# Mutational notes on a minibinder against a thioredoxin-like protein from Endogonales

## The target surface and the working design

The binder covers a mixed greasy and charged patch of the target. One target helix offers F3, V7 and the positively charged R4 and R8; L9 and I11 follow it in sequence, R46 lies on a neighboring strand, and T60, L64, W112 and E113 come from other helices. The target is a thioredoxin-like protein, and the sequence shown may be one domain of it.

Target sequence: MSFRDIVRLPILSIFHSPACSKSRATLAILERAIPTAGDPTVPRFRLDVVEYTKQPPTSTQLRLAAQYLGLQGEAVQAMLRPDAPKVRDVDEMIQVVGQDPARLERPIVVDWEGAKAVIGRPPERVEELIRERIEGKDE

The binder is an 85-residue minibinder. Its helix 1 lies against F3, V7, R4 and R8, while its helix 4 reaches W112, E113 and I11.

Starting design: NKYYPVDVALEVLEYKGEKLKKLKARNKKEYKKAAKKLKKELKKEVEKIENEEDFEEKAEKIIEELSFKYLPPSFAQVIVLRARR

The predicted pose of the binder on its target:
Amino acid sequence: MSFRDIVRLPILSIFHSPACSKSRATLAILERAIPTAGDPTVPRFRLDVVEYTKQPPTSTQLRLAAQYLGLQGEAVQAMLRPDAPKVRDVDEMIQVVGQDPARLERPIVVDWEGAKAVIGRPPERVEELIRERIEGKDE
Amino acid sequence: NKYYPVDVALEVLEYKGEKLKKLKARNKKEYKKAAKKLKKELKKEVEKIENEEDFEEKAEKIIEELSFKYLPPSFAQVIVLRARR
Repeated sequence: MSFRDIVRLPILSIFHSPACSKSRATLAILERAIPTAGDPTVPRFRLDVVEYTKQPPTSTQLRLAAQYLGLQGEAVQAMLRPDAPKVRDVDEMIQVVGQDPARLERPIVVDWEGAKAVIGRPPERVEELIRERIEGKDE
Repeated sequence: NKYYPVDVALEVLEYKGEKLKKLKARNKKEYKKAAKKLKKELKKEVEKIENEEDFEEKAEKIIEELSFKYLPPSFAQVIVLRARR
């Protein structure tokens, strides 16, 4: 692949927890989707695997993910573990994750260029995001 | 090539400009202006560190800083991710 082709590969990020079965299943779906059909040496996208408890998401990343998930106000609670503190908006959600990254719901998969995200619960939700990236237009 | 982050950032900026032109996006002109300023300042800052041993890591940080300075956060995030190996 040329330099231009490599640089233009779509990038998907997964905020991943190896300890979570749904996160592992979602990651497996993503990894199996990388090879081009008929030529496994040509990737269809680049996968950015982030262990969010070791490399916490930035406030910018969390704000964008909430936006892409279509969550605002109290609905951003969906980005937090069930036992996390109640939050009223994106700013409070960001504070909760900043205090303890383990409170982030997992996995969260983000297509930064396509402005789309999913929570991989169930893991198969990521299939539509992958399909849209691979078969859809990046507009 | 120690310039990999810089080369990637420049290519990503050009690619975005191409997409906005194809879409006839309303923000195309505003984007081109911001991208031009970013490229100019990037060149200046990269020249300052050109001979430093940790050039590549410092260039990545400069790219991140300038991208968030001149571009919407959504696109700045894309440049930062692509510029990393």

Structures and verdicts alike are computed estimates of interface quality, and no experiment stands behind them. Each candidate is compared with the working design, meaning the best one so far.

## E18D, L23R, Q77F

Three mutations are made together. On binder helix 1, E18 forms a salt bridge with target R8, and L23 has no steady target contact. On helix 4, Q77 packs against L64 and W112.

The candidate is computed to be strongly unfavorable, and the working design stays as it was. The model does not settle on a trustworthy pose, so there are no new contacts to interpret and no single mutation can be blamed.

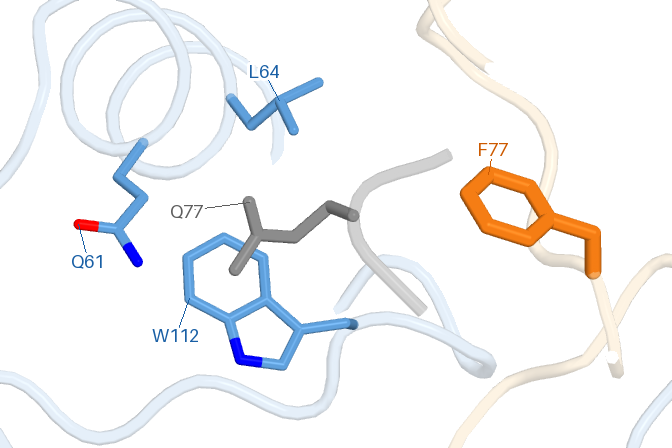
Q77F, laid onto the earlier design's pose, with the old side chain in gray, the new one in orange and target residues Q61, L64 and W112 in blue. Each close-up shows one of several predicted models, with close polar atoms joined by dashes; some don't hold up in repeat predictions, and the text doesn't count them.

## K19N, S74W, L81S

K19 on helix 1 brushes target E113 and D138. On helix 4, S74 lies lightly against L64 and Y68, and L81 packs on W112.

This candidate is far less likely to bind, by the model, and is dropped. N19 loses its target contact, W74 makes only light contact with L64, Y68 and W112, and S81 only grazes I11, S13, D48 and W112. K16 gains a salt bridge with E113, but E18 loses its own with R8. Serine is small and polar, probably a poor match for W112, though the three changes cannot be separated.

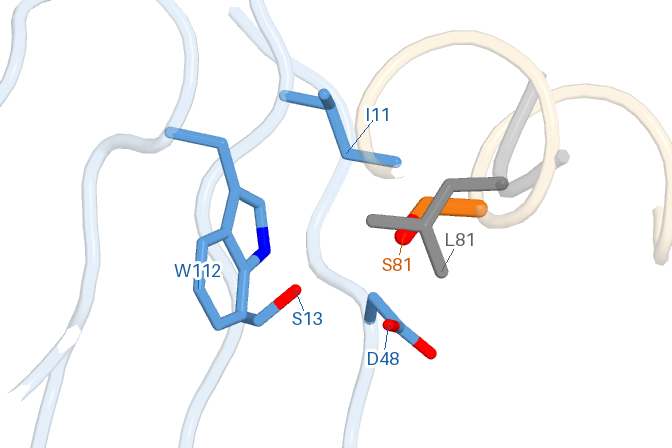
L81S, with target residues I11, S13, D48 and W112.

## V8I, Y15F, L81N

On helix 1, V8 packs on target F3 and V7, and Y15 packs on R8. L81, on helix 4, again starts from its contact with W112.

The combination is strongly disfavored by the calculation, so the working design is kept. Once more no reliable pose emerges, and the contacts cannot explain the result.

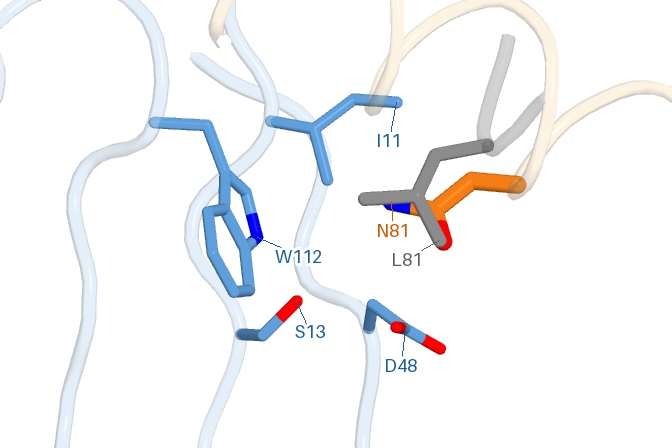
L81N, with target residues I11, S13, D48 and W112.

## K16R, E60I, S74P

K16 on helix 1 and E60 on helix 3 have no steady target contact. S74 on helix 4 touches L64 and Y68 only lightly.

Predicted binding is improved, and all three mutations are carried forward. R16 forms a salt bridge with target E139, I60 still touches nothing steadily, and P74 now packs on L64. L81 also gains contact with I11, while the backbone of R84 loses a hydrogen bond to R46. Proline is less polar than serine, which may suit L64, but the gain belongs to the set.

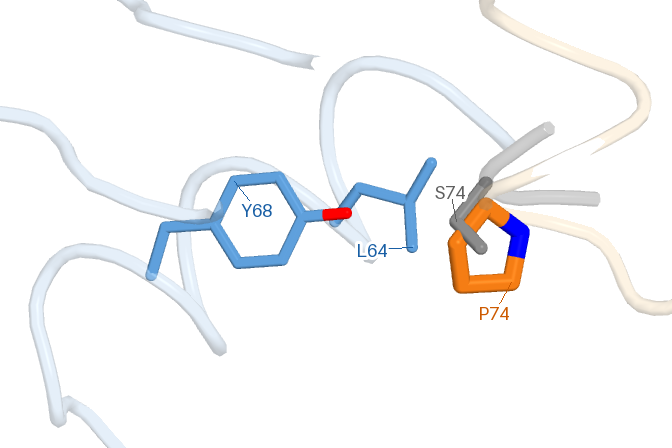
S74P, with target residues L64 and Y68.

## V8L

This single mutation changes V8, which packs on F3 and V7 from helix 1.

Predicted binding is greatly reduced, and the mutation is not kept. L8 holds F3 but loses V7, which V12 and Y15 now contact instead. E11 also loses its salt bridge with R8. Leucine is larger than valine, and the extra bulk may disturb how helix 1 sits here.

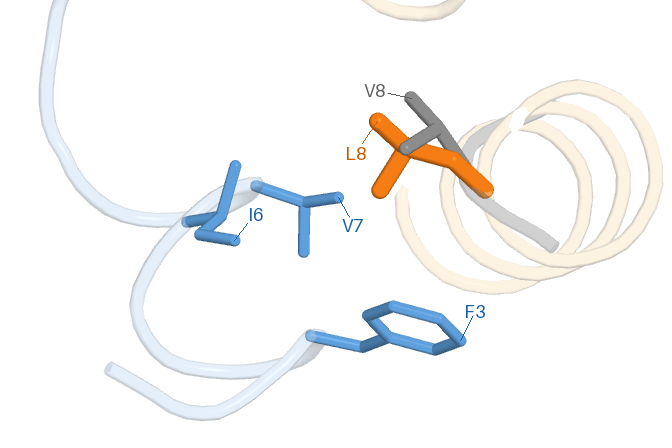
V8L, with target residues F3, I6 and V7.

## D7L, V12S, F75I

D7 on helix 1 packs on target F3 despite its charge, V12 grazes V7, and F75 on helix 4 has no steady target contact.

The calculation favors this candidate, which becomes the working design with all three mutations. L7 still packs on F3, S12 still grazes V7, and I75 remains without a target contact. Elsewhere, E18 adds a salt bridge with R4, and the backbones of L81 and R82 hydrogen-bond to R46. A hydrophobic leucine plausibly suits F3 better than an aspartate does, but the mutations are not tested apart.

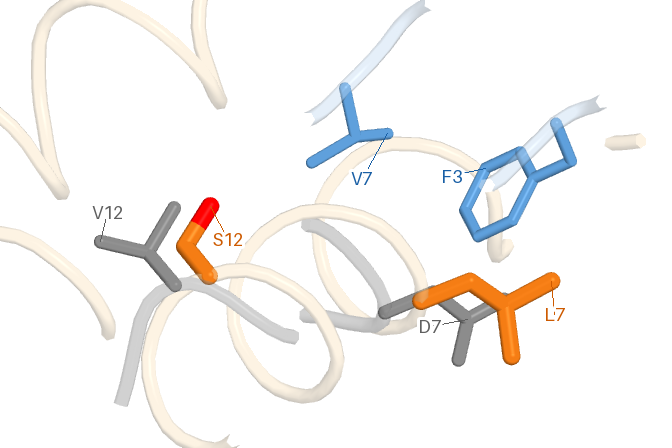
D7L and V12S, with target residues F3 and V7.

## R85F

R85, in the loop at the binder's C-terminal end, packs on target R46 even though both side chains are positively charged.

Made alone, this mutation is computed to be favorable, and it is carried forward. F85 packs on I11, R46, L47 and D48, although the backbone hydrogen bonds from L81 and R82 to R46 are lost. The likely reason is that phenylalanine removes a like-charge clash and adds a hydrophobic surface for I11 and L47.

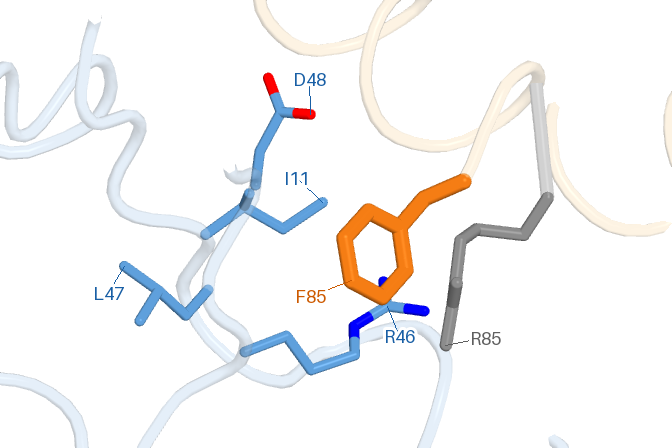
R85F, with target residues I11, R46, L47 and D48.

## Y15K, F68M, P73T

Y15 packs on R8 from helix 1, F68 on helix 3 packs on T60, and P73 on helix 4 brushes T60 and L64.

By the model, this candidate is much less likely to bind, and it is set aside. K15 keeps R8, adds a hydrogen bond to its backbone and forms a salt bridge with E113. M68 loses its steady contact, and T73 only brushes T60. New polar contacts at position 15 do not rescue the set; a positive charge beside R8 may be part of the problem.

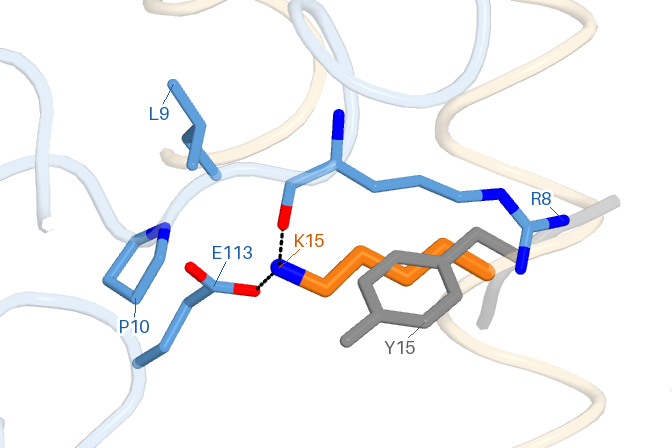
Y15K, with target residues R8, L9, P10 and E113.

## E11Q

E11, on helix 1, packs on F3, R4 and V7 and forms salt bridges with both R4 and R8.

The calculation strongly disfavors this single mutation, and the working design is unchanged. Q11 still packs on F3 and V7, but both salt bridges are gone, and E18 loses its own with R8. Glutamine is close to glutamate in size but carries no charge, so the lost pairing with the two arginines is the likely cause.

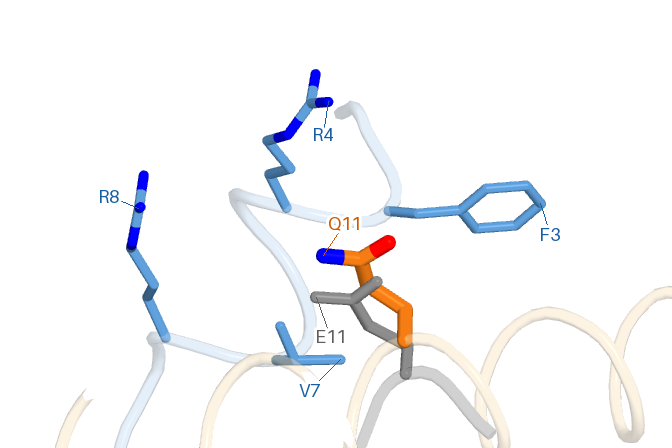
E11Q, with target residues F3, R4, V7 and R8.

## Q77D

Q77 on helix 4 now packs on Q61, L64 and W112, and it is the only residue changed.

Predicted binding drops sharply, so glutamine stays. D77 merely grazes Q61 and no longer reaches L64 or W112. Aspartate is shorter and negatively charged, which probably suits this partly hydrophobic spot poorly.

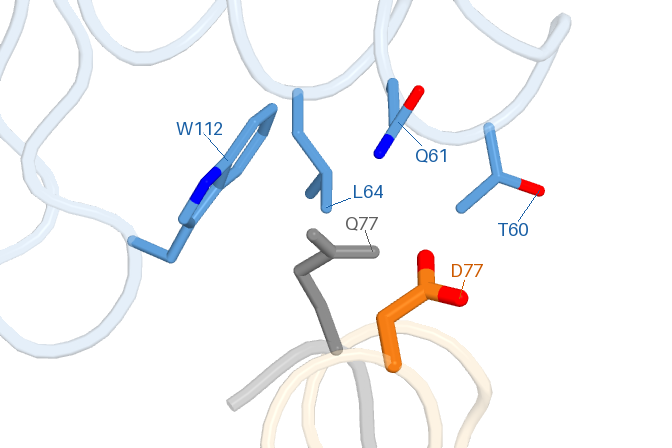
Q77D, with target residues T60, Q61, L64 and W112.

## V80I

V80 lies on helix 4 without any steady target contact.

Predicted binding is essentially unchanged, and the mutation is not carried forward. I80 also makes no steady target contact. Swapping one hydrophobic residue for a similar one away from the interface would be expected to matter little.

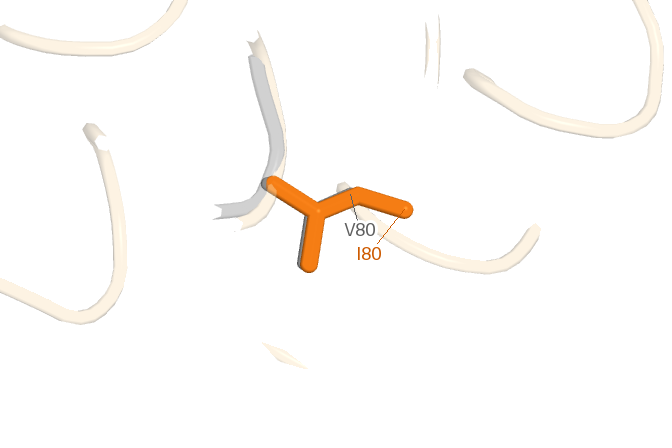
V80I, with no target residue close enough to be drawn.

## L7Q, E11Q, F68D

L7 packs on F3, E11 combines packing with its salt bridges to R4 and R8, and F68 packs on T60.

The candidate is computed to be highly unfavorable and is rejected. Q7 still packs on F3, Q11 keeps F3 and V7 but no salt bridge, and D68 loses T60. E18 also loses its salt bridge with R8. Since E11Q alone is already strongly disfavored, the missing charge at position 11 probably contributes; the shares of the other two stay unknown.

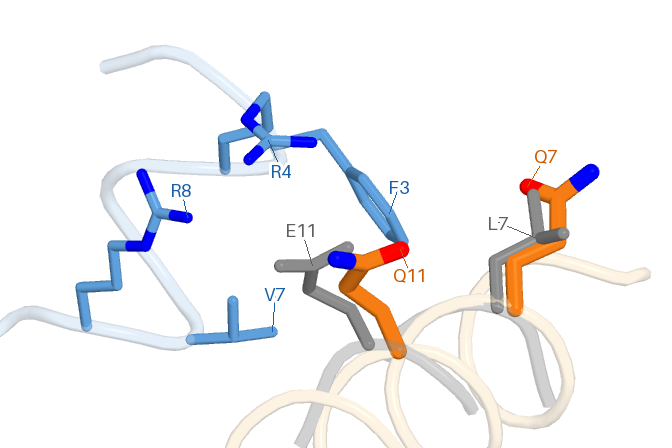
L7Q and E11Q, with target residues F3, R4, V7 and R8.

## L7Q, V8A, Q77Y

L7 packs on F3, V8 on F3 and V7, and Q77 on Q61, L64 and W112.

Predicted binding is much reduced, and none of the three is kept. Q7 holds F3, A8 keeps only V7, and Y77 retains Q61 and W112, with a hydrogen bond to Q61, but loses L64. F68 and L81 also lose their packing on T60 and W112. Alanine's small size may explain the loss of F3 at position 8, but the set does not show which change matters most.

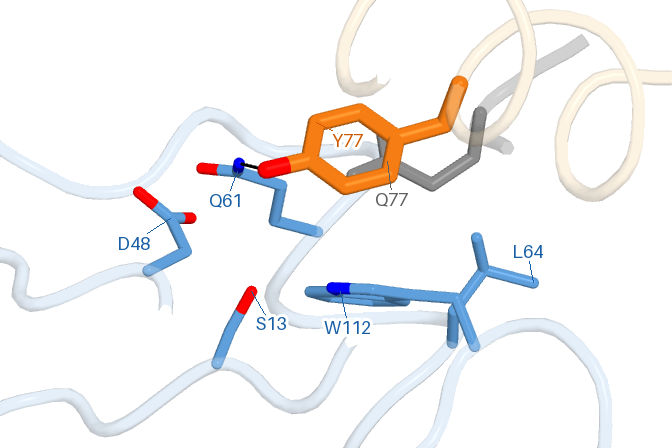
Q77Y, with target residues S13, D48, Q61, L64 and W112.

## Y4V, E18N, V78F

Y4 packs on F3 from helix 1, E18 forms salt bridges with R4 and R8, and V78 on helix 4 packs on W112.

This set is far less favorable in the calculation, and the working design stands. V4 and N18 have no steady target contact, while F78 trades W112 for E113. Asparagine has no charge to pair with the arginines, a plausible part of a loss that the three mutations share.

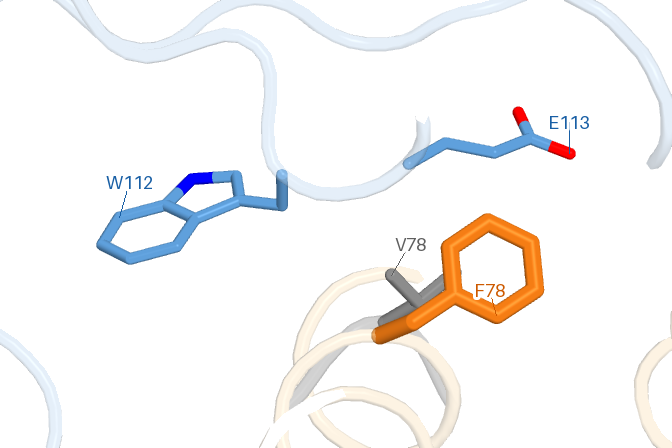
V78F, with target residues W112 and E113.

## L81T

L81, on helix 4, packs on I11 and W112 and is changed alone.

The model sees no real difference, and leucine is retained. T81 packs on the same two residues. Threonine is smaller and more polar but keeps a methyl group, which may be enough here.

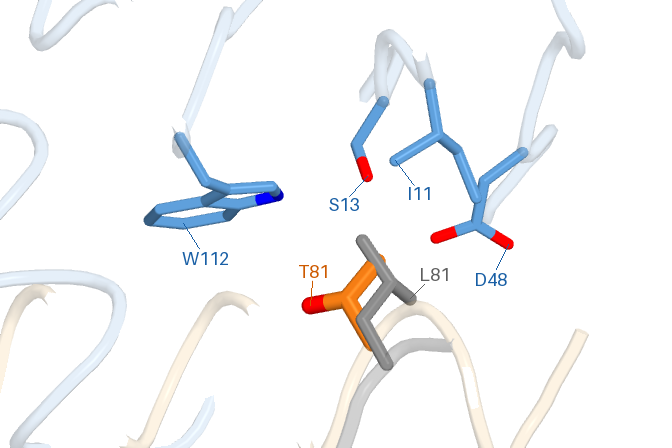
L81T, with target residues I11, S13, D48 and W112.

## R82Q

R82, on helix 4, packs on V7 and I11, hydrogen-bonds to the backbone of V7 and L9, and forms a salt bridge with E113.

Changed alone, it is computed to be unfavorable, and arginine stays. Q82 keeps its packing and the hydrogen bond to V7, but loses the one to L9 and the salt bridge. E11 and E18 also lose their salt bridges with R8. Uncharged glutamine cannot pair with E113, the likeliest source of the loss.

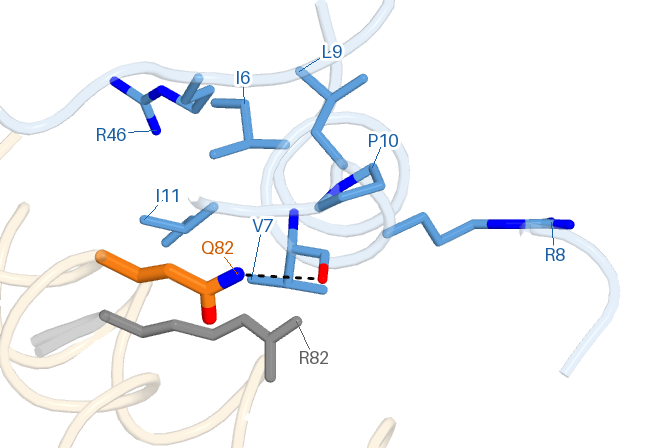
R82Q, with target residues I6, V7, R8, L9, P10, I11 and R46.

## Y4S, S12D, Y15A

All three sit on helix 1: Y4 packs on F3, S12 grazes V7, and Y15 packs on R8.

By the model, binding is far less likely, and the candidate is discarded. The whole pose shifts. S4 still packs on F3, D12 forms a salt bridge with R8 but lies near the like-charged E113, and A15 has no steady contact. L7 and E11 both lose F3. Repulsion between D12 and E113 may contribute, but the shift blurs any single cause.

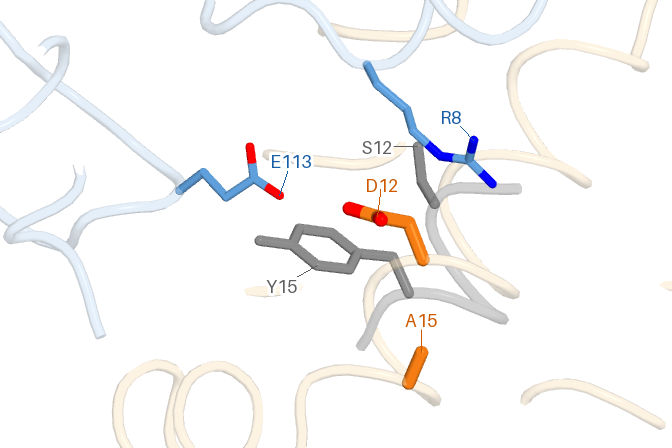
S12D and Y15A, with the old binder laid onto the new pose and target residues R8 and E113.

## The overall best design

The best design is the one reached with R85F, which also carries K16R, E60I, S74P, D7L, V12S and F75I. The model ranks it far above the starting design.

Final design: NKYYPVLVALESLEYRGEKLKKLKARNKKEYKKAAKKLKKELKKEVEKIENEEDFEEKAIKIIEELSFKYLPPPIAQVIVLRARF

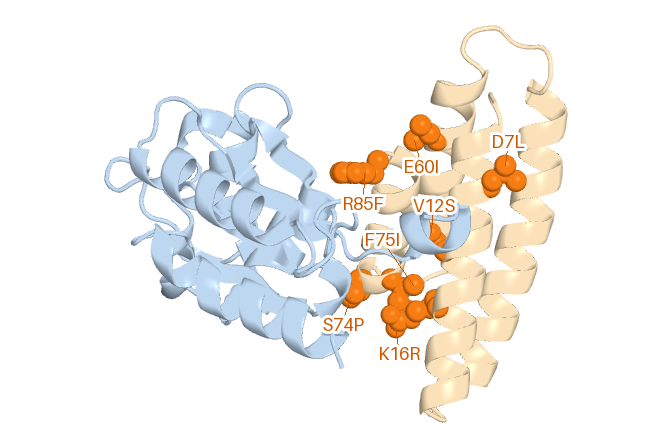
The whole final complex, with the target in pale blue, the binder in pale orange and the side chains that differ from the start as orange spheres.

## What this target wants from a binder

The predictions favor a helix 1 that pairs hydrophobic contacts with negative charge. Against F3 and V7, valine is preferred at position 8: leucine alone is strongly disfavored, and isoleucine and alanine fail within sets. Leucine at 7 arrives in a favored set, and glutamine there appears only in failing ones. Position 11 needs glutamate for R4 and R8, as its single mutation shows. Glutamate at 18 serves the same arginines, but its replacements are tested only in company. So are those of Y4 and Y15, where keeping the tyrosines is the cautious choice.

On helix 4, glutamine at 77 suits Q61, L64 and W112; aspartate alone is strongly disfavored, and the aromatic replacements fail within sets. Arginine at 82 is favored for its charge toward E113. Position 81 accepts leucine or threonine against I11 and W112, while serine and asparagine occur only in failing sets. Proline at 74, valine at 78 and, on helix 3, phenylalanine at 68 are reasonable to keep, though none is tested alone.

At the C-terminal end, phenylalanine at 85 is favored beside I11, R46, L47 and D48. The clearest things to avoid are a positive charge at 85 facing R46, loss of the negative charge at 11, loss of the positive charge at 82, and extra bulk at 8.